The starting design was a 67-residue minibinder that laid two helices against a DUF523 domain-containing protein from Candidatus Cloacimonadota. Every structure and binding effect described here was computed, and none was measured.

Target sequence: MKEIILVSACLLGLRCCYNECNNTDQLILDLRKKCILIPVCPEQLGGMQTPRPPSFFIKGDGSQTLEGIDNLINDRNENVSSHFRKGSEEALKICRLFNIKTAILKDKSPSCGTHQIYLKEKLTKGMGVTATILKFNGIRVMSENDIRRPDERKN

Starting design: GRSYEIFKENVKIYEEAYDQLEEEIEEEGGDPEDLKALEAFAELFGAQLDPEDAEYYKEYLRRKRRR

The binder's first helix ran from the target's R15 and E20, past its L14, P39 and R32, to its I36 and M1. The second helix covered a hydrophobic patch formed by the target's I38, L45, I94, L97 and F98.

Each variant was compared with the reference, the best design up to that point. Residues belong to the binder unless marked as the target's.

## Variant 1: positions 9, 21 and 28

The swaps were E9->M + L21->Y + E28->T. E9 had formed a salt bridge with target R15, L21 had packed on target I4, I36, I38 and F98, and E28 had hydrogen-bonded to the backbone of target M1.

The variant was a poorer predicted binder. M9 only packed on the arginine, Y21 lost target I38, and T28 grazed the methionine. Giving up a charge pair or putting a hydroxyl among hydrophobic residues could each have contributed.

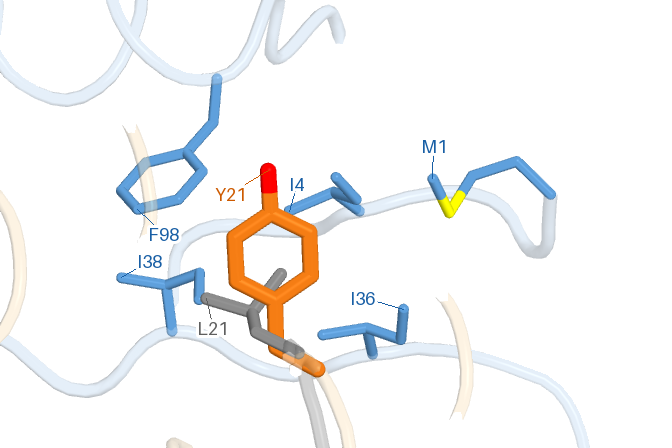
L21->Y near target I4, I36, I38 and F98, with the old side chain gray, the new one orange and target residues blue. Dashes in these pictures mark polar contacts in a single prediction; some don't hold up in repeat predictions, and the text doesn't count them.

## Variant 2: positions 20, 28 and 37

Next came Q20->D + E28->A + A37->L. Q20 had hydrogen-bonded to the backbone of target R32 and touched target I36. E28 had held target M1, and A37 had rested on target L97 and F98.

This was predicted to strengthen binding greatly, and it became the reference. D20 formed a salt bridge with target R32, L37 packed on target F98, and A28 made no steady contact. F41 and L44 gained packing, while I13 and L21 lost some. The charge pair and the larger hydrophobic side chain were both plausible causes.

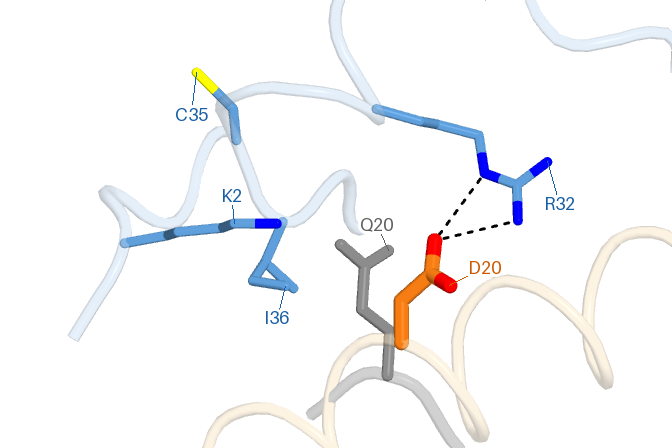
Q20->D beside target R32, C35 and I36.

## Variant 3: positions 17 and 40

In A17->T + A40->T, threonines replaced one alanine lying on target P39 and another on target L97 and F98.

Binding was predicted to be impaired. T17 kept the proline contact, but T40 retained only target L97. Threonine's hydroxyl and branched shape, which helices accommodate less well, may have suited these nonpolar sites poorly.

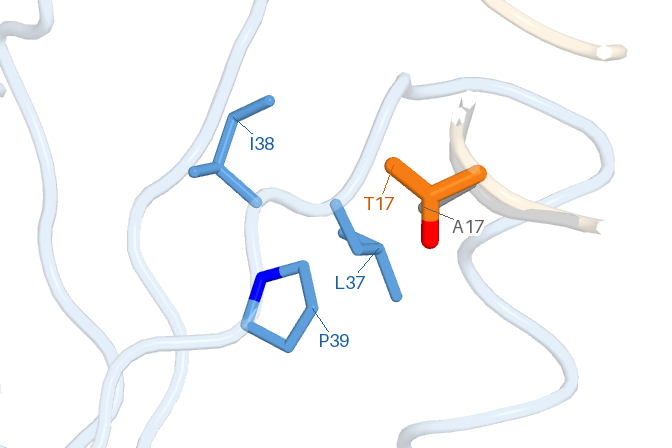
A17->T next to target L37, I38 and P39.

## Variant 4: positions 9, 16, 17 and 44

This variant combined E9->Y + E16->A + A17->N + L44->M. The glutamates had paired with target R15 and R32, respectively. A17 had touched target P39, and L44 target V40, L45 and I94.

It was far less likely to bind, by the model, which could not place it reliably. Removing two salt bridges at once was a possible cause, though no single swap could be blamed.

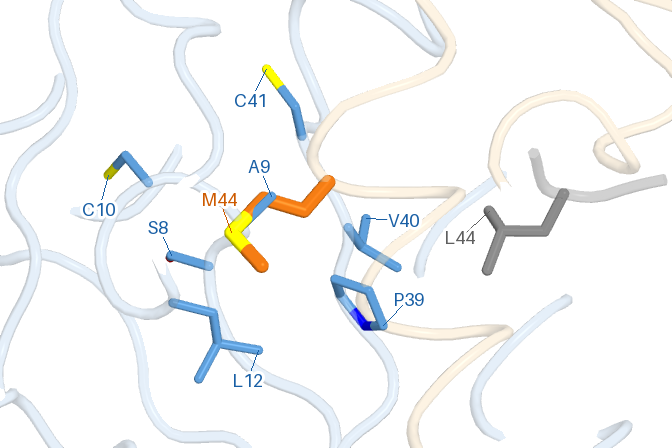
L44->M overlaid on the earlier pose, near target L12, P39, V40 and C41.

## Variant 5: positions 21 and 37

L21->A + L37->W shrank the leucine on target I36 and enlarged the one on target F98.

The pair was predicted to be severely damaging, and no dependable binding arrangement emerged. Alanine may have left a gap, or tryptophan may have needed too much room.

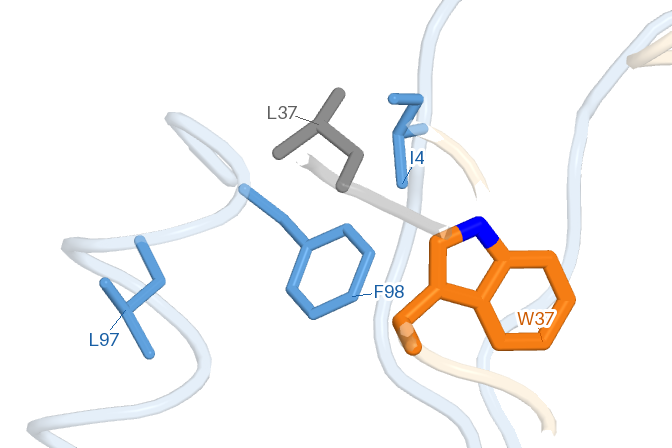
L37->W overlaid on the earlier pose, near target I4, L97 and F98.

## Variant 6: positions 34, 40 and 44

D34->M + A40->F + L44->W altered the second helix. D34 had touched target M1, A40 target L97 and F98, and L44 target V40, L45 and I94.

Predicted binding weakened. M34 reached target F98 and W44 added target I38, but F40 kept only target L97, and F41 lost target P39. The large rings may have disturbed their neighbour's fit.

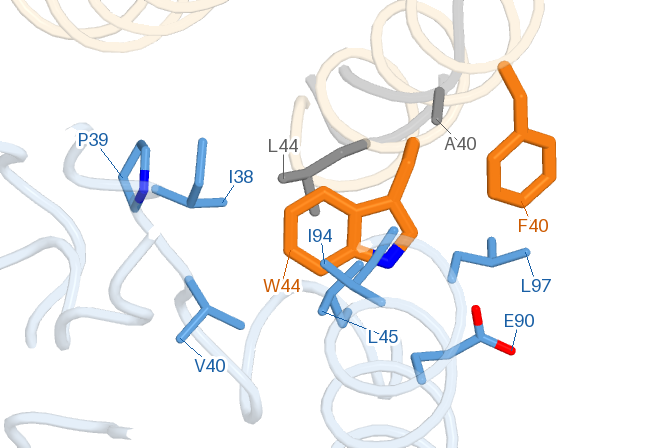
L44->W and A40->F among target I38, V40, L45, I94 and L97.

## Variant 7: positions 16 and 17

E16->K + A17->F reversed the charge of a residue paired with target R32 and enlarged the alanine on target P39.

The result was a better predicted binder and became the reference. K16 hardly met the arginine, but F17 packed on target L12, L29, R32, L37 and P39. The ring probably filled space that alanine had left empty, outweighing the lost salt bridge.

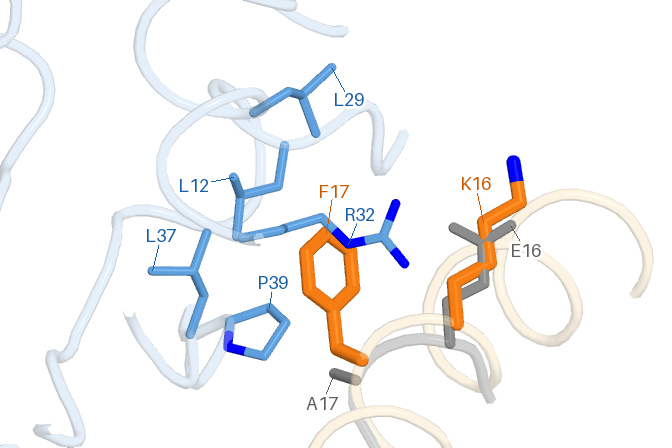
A17->F and E16->K with target L12, L29, R32, L37 and P39.

## Variant 8: positions 13 and 41

The swaps were I13->L + F41->N. I13 had lain on target G13 and L14, and F41 on target I38, P39 and F98.

They were predicted to impair binding sharply. L13 kept both contacts, whereas N41 only brushed target F98, and K16 came close to the like-charged target R32. Losing the phenyl ring from a hydrophobic site seemed the likeliest cause.

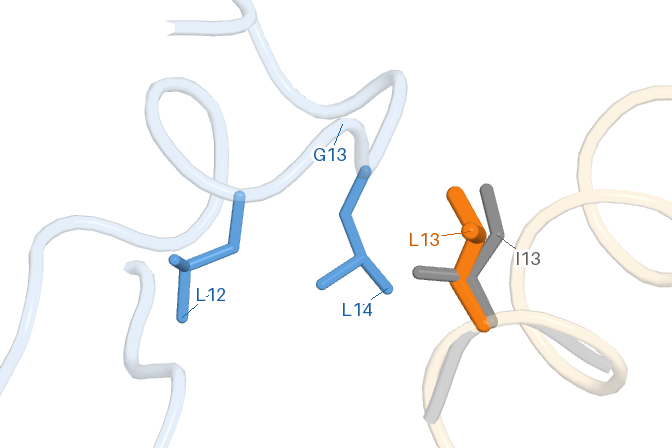
I13->L beside target L12, G13 and L14.

## Variant 9: positions 2, 25 and 41

In R2->K + I25->V + F41->H, the old residues were an arginine paired with target E20, an isoleucine skimming target M1, and the phenylalanine on target I38, P39 and F98.

By the model, this variant was much less likely to bind, and its pose shifted. K2 kept the salt bridge and V25 lost contact. H41 instead met target L45 and I94 and hydrogen-bonded to target E90. A polar ring apparently could not replace phenylalanine at its original site.

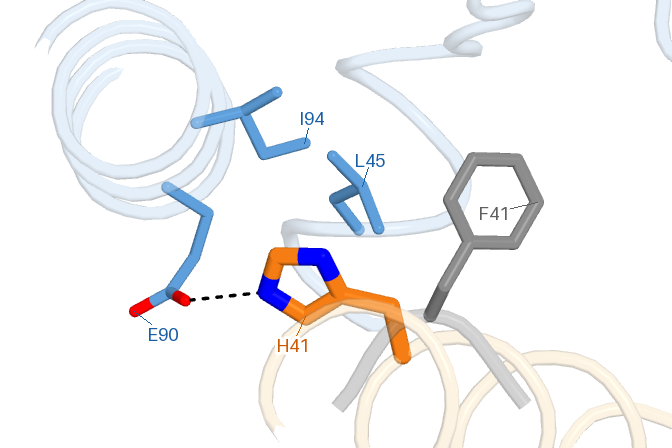
F41->H near target L45, E90 and I94, with the old binder overlaid on the new pose.

## Variant 10: positions 9, 10's neighbours 13 and 14, and 50

This variant carried E9->N + I13->R + Y14->I + D50->N. The old residues had contacted, in order, target R15, target G13 and L14, target P39, and target Q49.

The combination was predicted to be highly damaging and gave no trustworthy pose. It removed a salt bridge and put a charge on a nonpolar patch, either of which might have mattered.

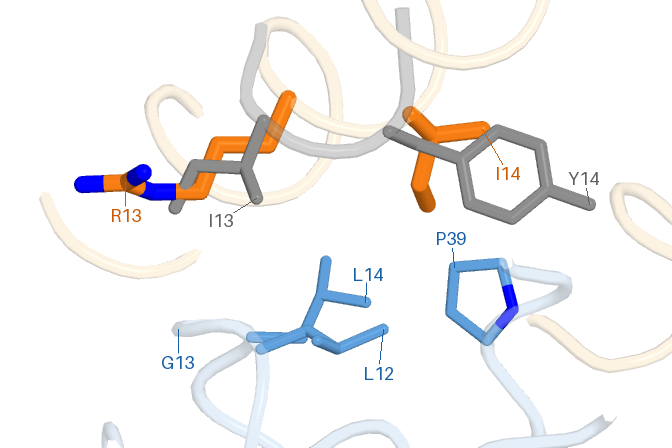
I13->R and Y14->I overlaid on the earlier pose, near target G13, L14 and P39.

## Variant 11: positions 24 and 50

E24->S + D50->S removed two acids. E24 had packed on target M1, K2 and I36 and hydrogen-bonded to that lysine's backbone. D50 had touched target Q49.

The swaps were predicted to be tolerated, with little change, and the reference stayed. S24 kept the hydrogen bond and target I36, while I25 and A28 took up packing on target M1. S50 lost contact. Neither charge appeared essential.

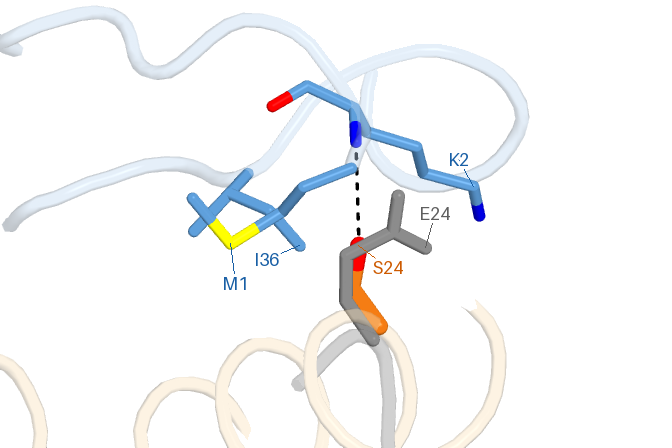
E24->S beside target M1, K2 and I36.

## Variant 12: positions 17 and 34

F17->M + D34->F replaced the ring nestled among five target residues and an aspartate that grazed target M1.

This was a far poorer predicted binder. F34 packed on target M1, but M17 reached only target L12 and P39, and D20 lost its salt bridge to target R32. The ring may have helped position that arginine, though F34 could also have been responsible.

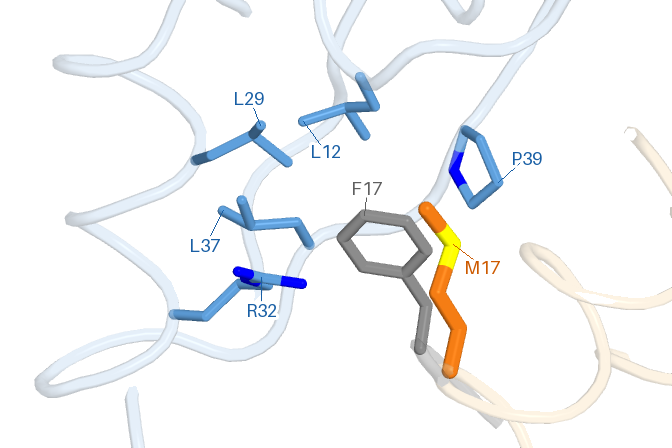
F17->M among target L12, L29, R32, L37 and P39.

## Variant 13: positions 2, 10 and 37

The swaps were R2->K + N10->W + L37->Y. R2 had paired with target E20, and L37 had packed on target F98. N10 had touched target L14 and R15 and hydrogen-bonded to that arginine's backbone.

Predicted binding weakened greatly, and the binder could not be placed with confidence. Tryptophan probably could not reproduce asparagine's hydrogen bond, and position 37 may again have been overfilled.

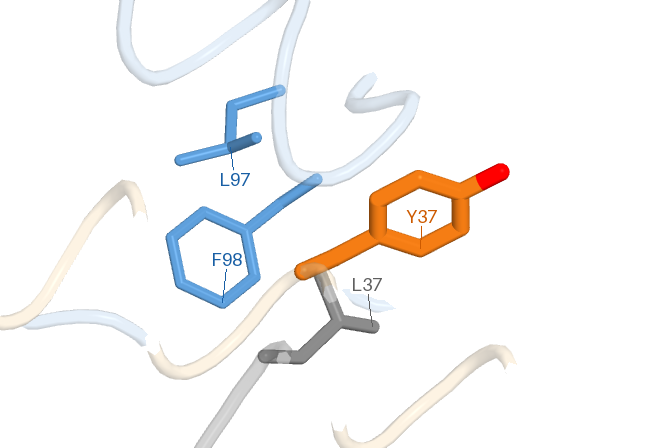
L37->Y overlaid on the earlier pose, near target L97 and F98.

## Variant 14: positions 14, 24, 34 and 40

Next came Y14->W + E24->S + D34->N + A40->L. Y14 had touched target P39, E24 target M1, K2 and I36, and A40 target F98. D34 had skimmed target M1.

The set was predicted to be advantageous, and all four swaps were carried forward. N34, I25 and A28 packed on target M1, S24 kept the backbone hydrogen bond, and D50 gained one to target T50. L40 lay on target F98, while W14 only brushed target L14. Closer packing may have helped, but no swap could be credited alone.

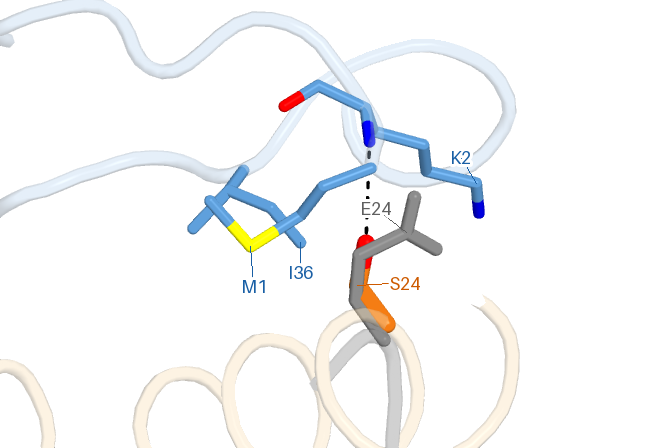
E24->S with target M1, K2 and I36.

## Variant 15: positions 8, 16, 17 and 44

This variant combined K8->E + K16->E + F17->L + L44->V. K8 had made no steady contact, and K16 had grazed target R32. F17 had sat among its five target partners, and L44 on target V40, L45 and I94.

It was about equally likely to bind, by the model, so the reference stayed. L17 kept only target R32 and P39, V44 kept only target I94, and E8 stayed clear. E16 restored the salt bridge to target R32, perhaps offsetting the reduced packing.

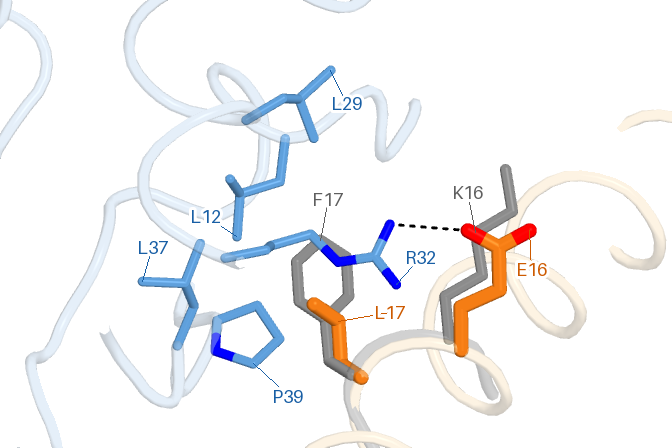
F17->L and K16->E near target L12, L29, R32, L37 and P39.

## Variant 16: positions 2, 17 and 20

R2->K + F17->L + D20->N changed the salt-bridge partners of target E20 and R32, along with the ring that packed around target P39.

The swaps were predicted to impair binding. K2 scarcely reached target E20, and L17 touched only target L37 and P39. N20 hydrogen-bonded to target K2 and the backbone of target R32 and C35. Unlike in variant 15, the smaller residue at 17 came with lost salt bridges, which may explain the difference.

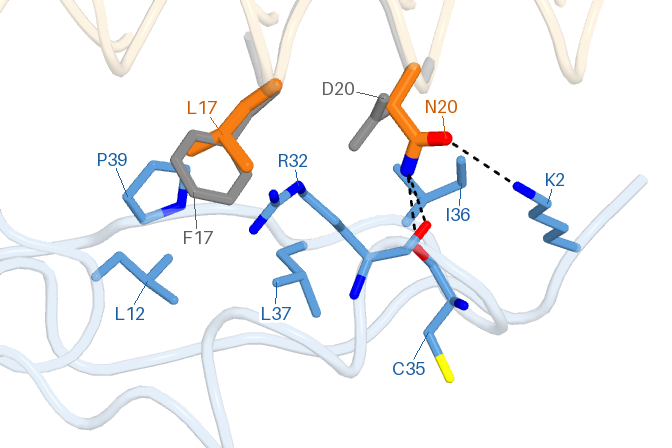
F17->L and D20->N near target K2, R32, C35, L37 and P39.

## Variant 17: positions 10 and 48

N10->R + Q48->K replaced two amides. N10 had hydrogen-bonded to the backbone of target R15. Q48 had done so with target P39 and C41 while packing on target Q44 and L45.

The variant was far less likely to bind, by the model, and had no reliable pose. An amide can both donate and accept hydrogen bonds, whereas these long cations only donate. R10 might also have been repelled by target R15.

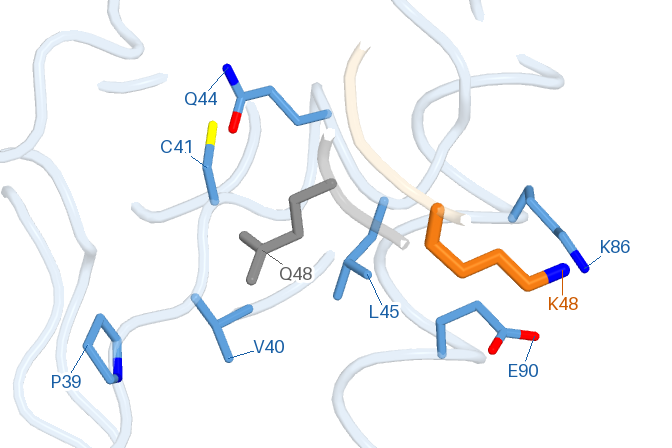
Q48->K overlaid on the earlier pose, near target P39, C41, Q44 and L45.

## Variant 18: positions 21 and 50

The swaps were L21->F + D50->Y. L21 had packed on target I36, while D50 had touched target Q49 and hydrogen-bonded to the backbone of target T50.

Binding was predicted to weaken. F21 spread over target M1, I4, I36 and F98, but I25, L40 and L44 each lost a contact, and Y50 lacked the hydrogen bond. The ring at 21 may have gained its contacts at the expense of others.

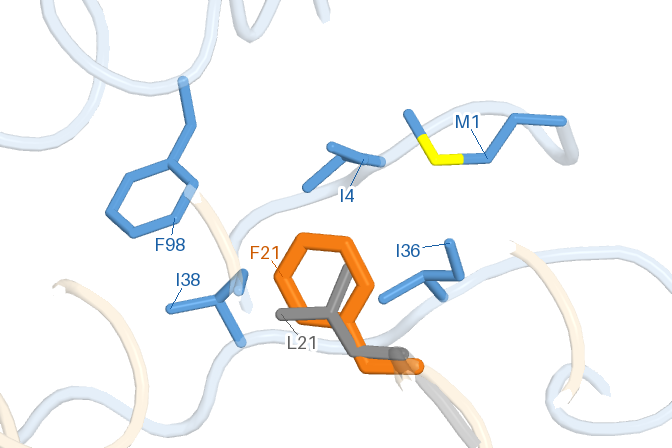
L21->F among target M1, I4, I36, I38 and F98.

## Variant 19: positions 42 and 50

A42->D + D50->N changed an alanine with no steady target contact and the loop aspartate that met target Q49 and T50.

The pair was predicted to improve binding and became the reference. D42 stayed clear of the target, and N50 kept the aspartate's contacts. Elsewhere, R2, W14 and P51 gained packing on target E20, L14 and Q49, respectively. The swapped residues' own contacts did not explain the gain.

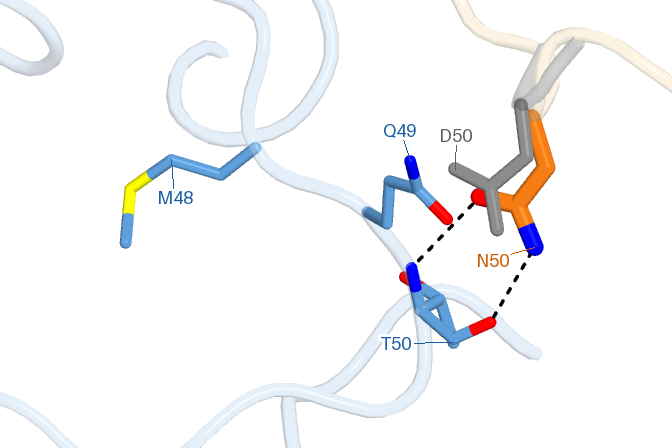
D50->N beside target M48, Q49 and T50.

## What the predictions favored

Variant 19 was the best design overall, a far better predicted binder than the start, with a confidently modelled interface. It carried Y14->W + E16->K + A17->F + Q20->D + E24->S + E28->A + D34->N + A37->L + A40->L + A42->D + D50->N.

Final design: GRSYEIFKENVKIWEKFYDDLEESIEEAGGDPENLKLLELFDELFGAQLNPEDAEYYKEYLRRKRRR

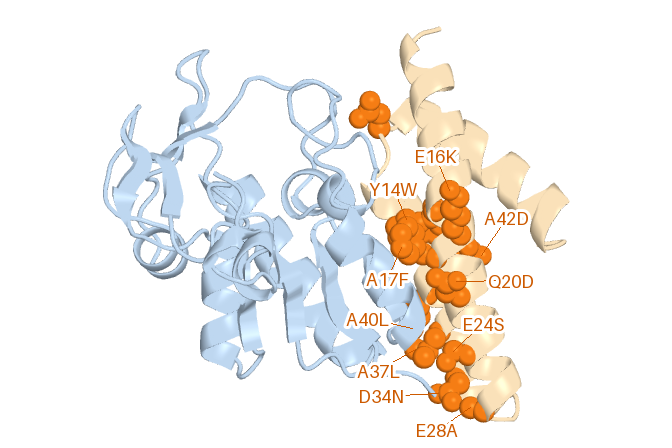
The final complex, with the target pale blue, the binder pale orange and side chains that differ from the start as orange spheres.

Because swaps always came in groups, each positional preference was an inference. The predictions favored a hydrophobic centre, with F17 between target L12, R32 and P39, F41 on target I38, P39 and F98, and I13 on target G13 and L14. Leucines suited positions 21, 37, 40 and 44, facing target I36, F98, L97 and I94.

Around that centre, they favored charges that complemented the target: E9 for its R15, D20 for its R32 and R2 for its E20. Amides at 10, 48 and 50 hydrogen-bonded to the target's backbone, and small residues sufficed at 24 and 28.

The predictions argued against polar residues at 41, replacing the amides at 10 and 48, and removing the acid at 9. They also disfavored aromatic rings at 21, 37, 40 and 44. Extra bulk appeared to help where it filled open space without costing neighbouring residues their fit.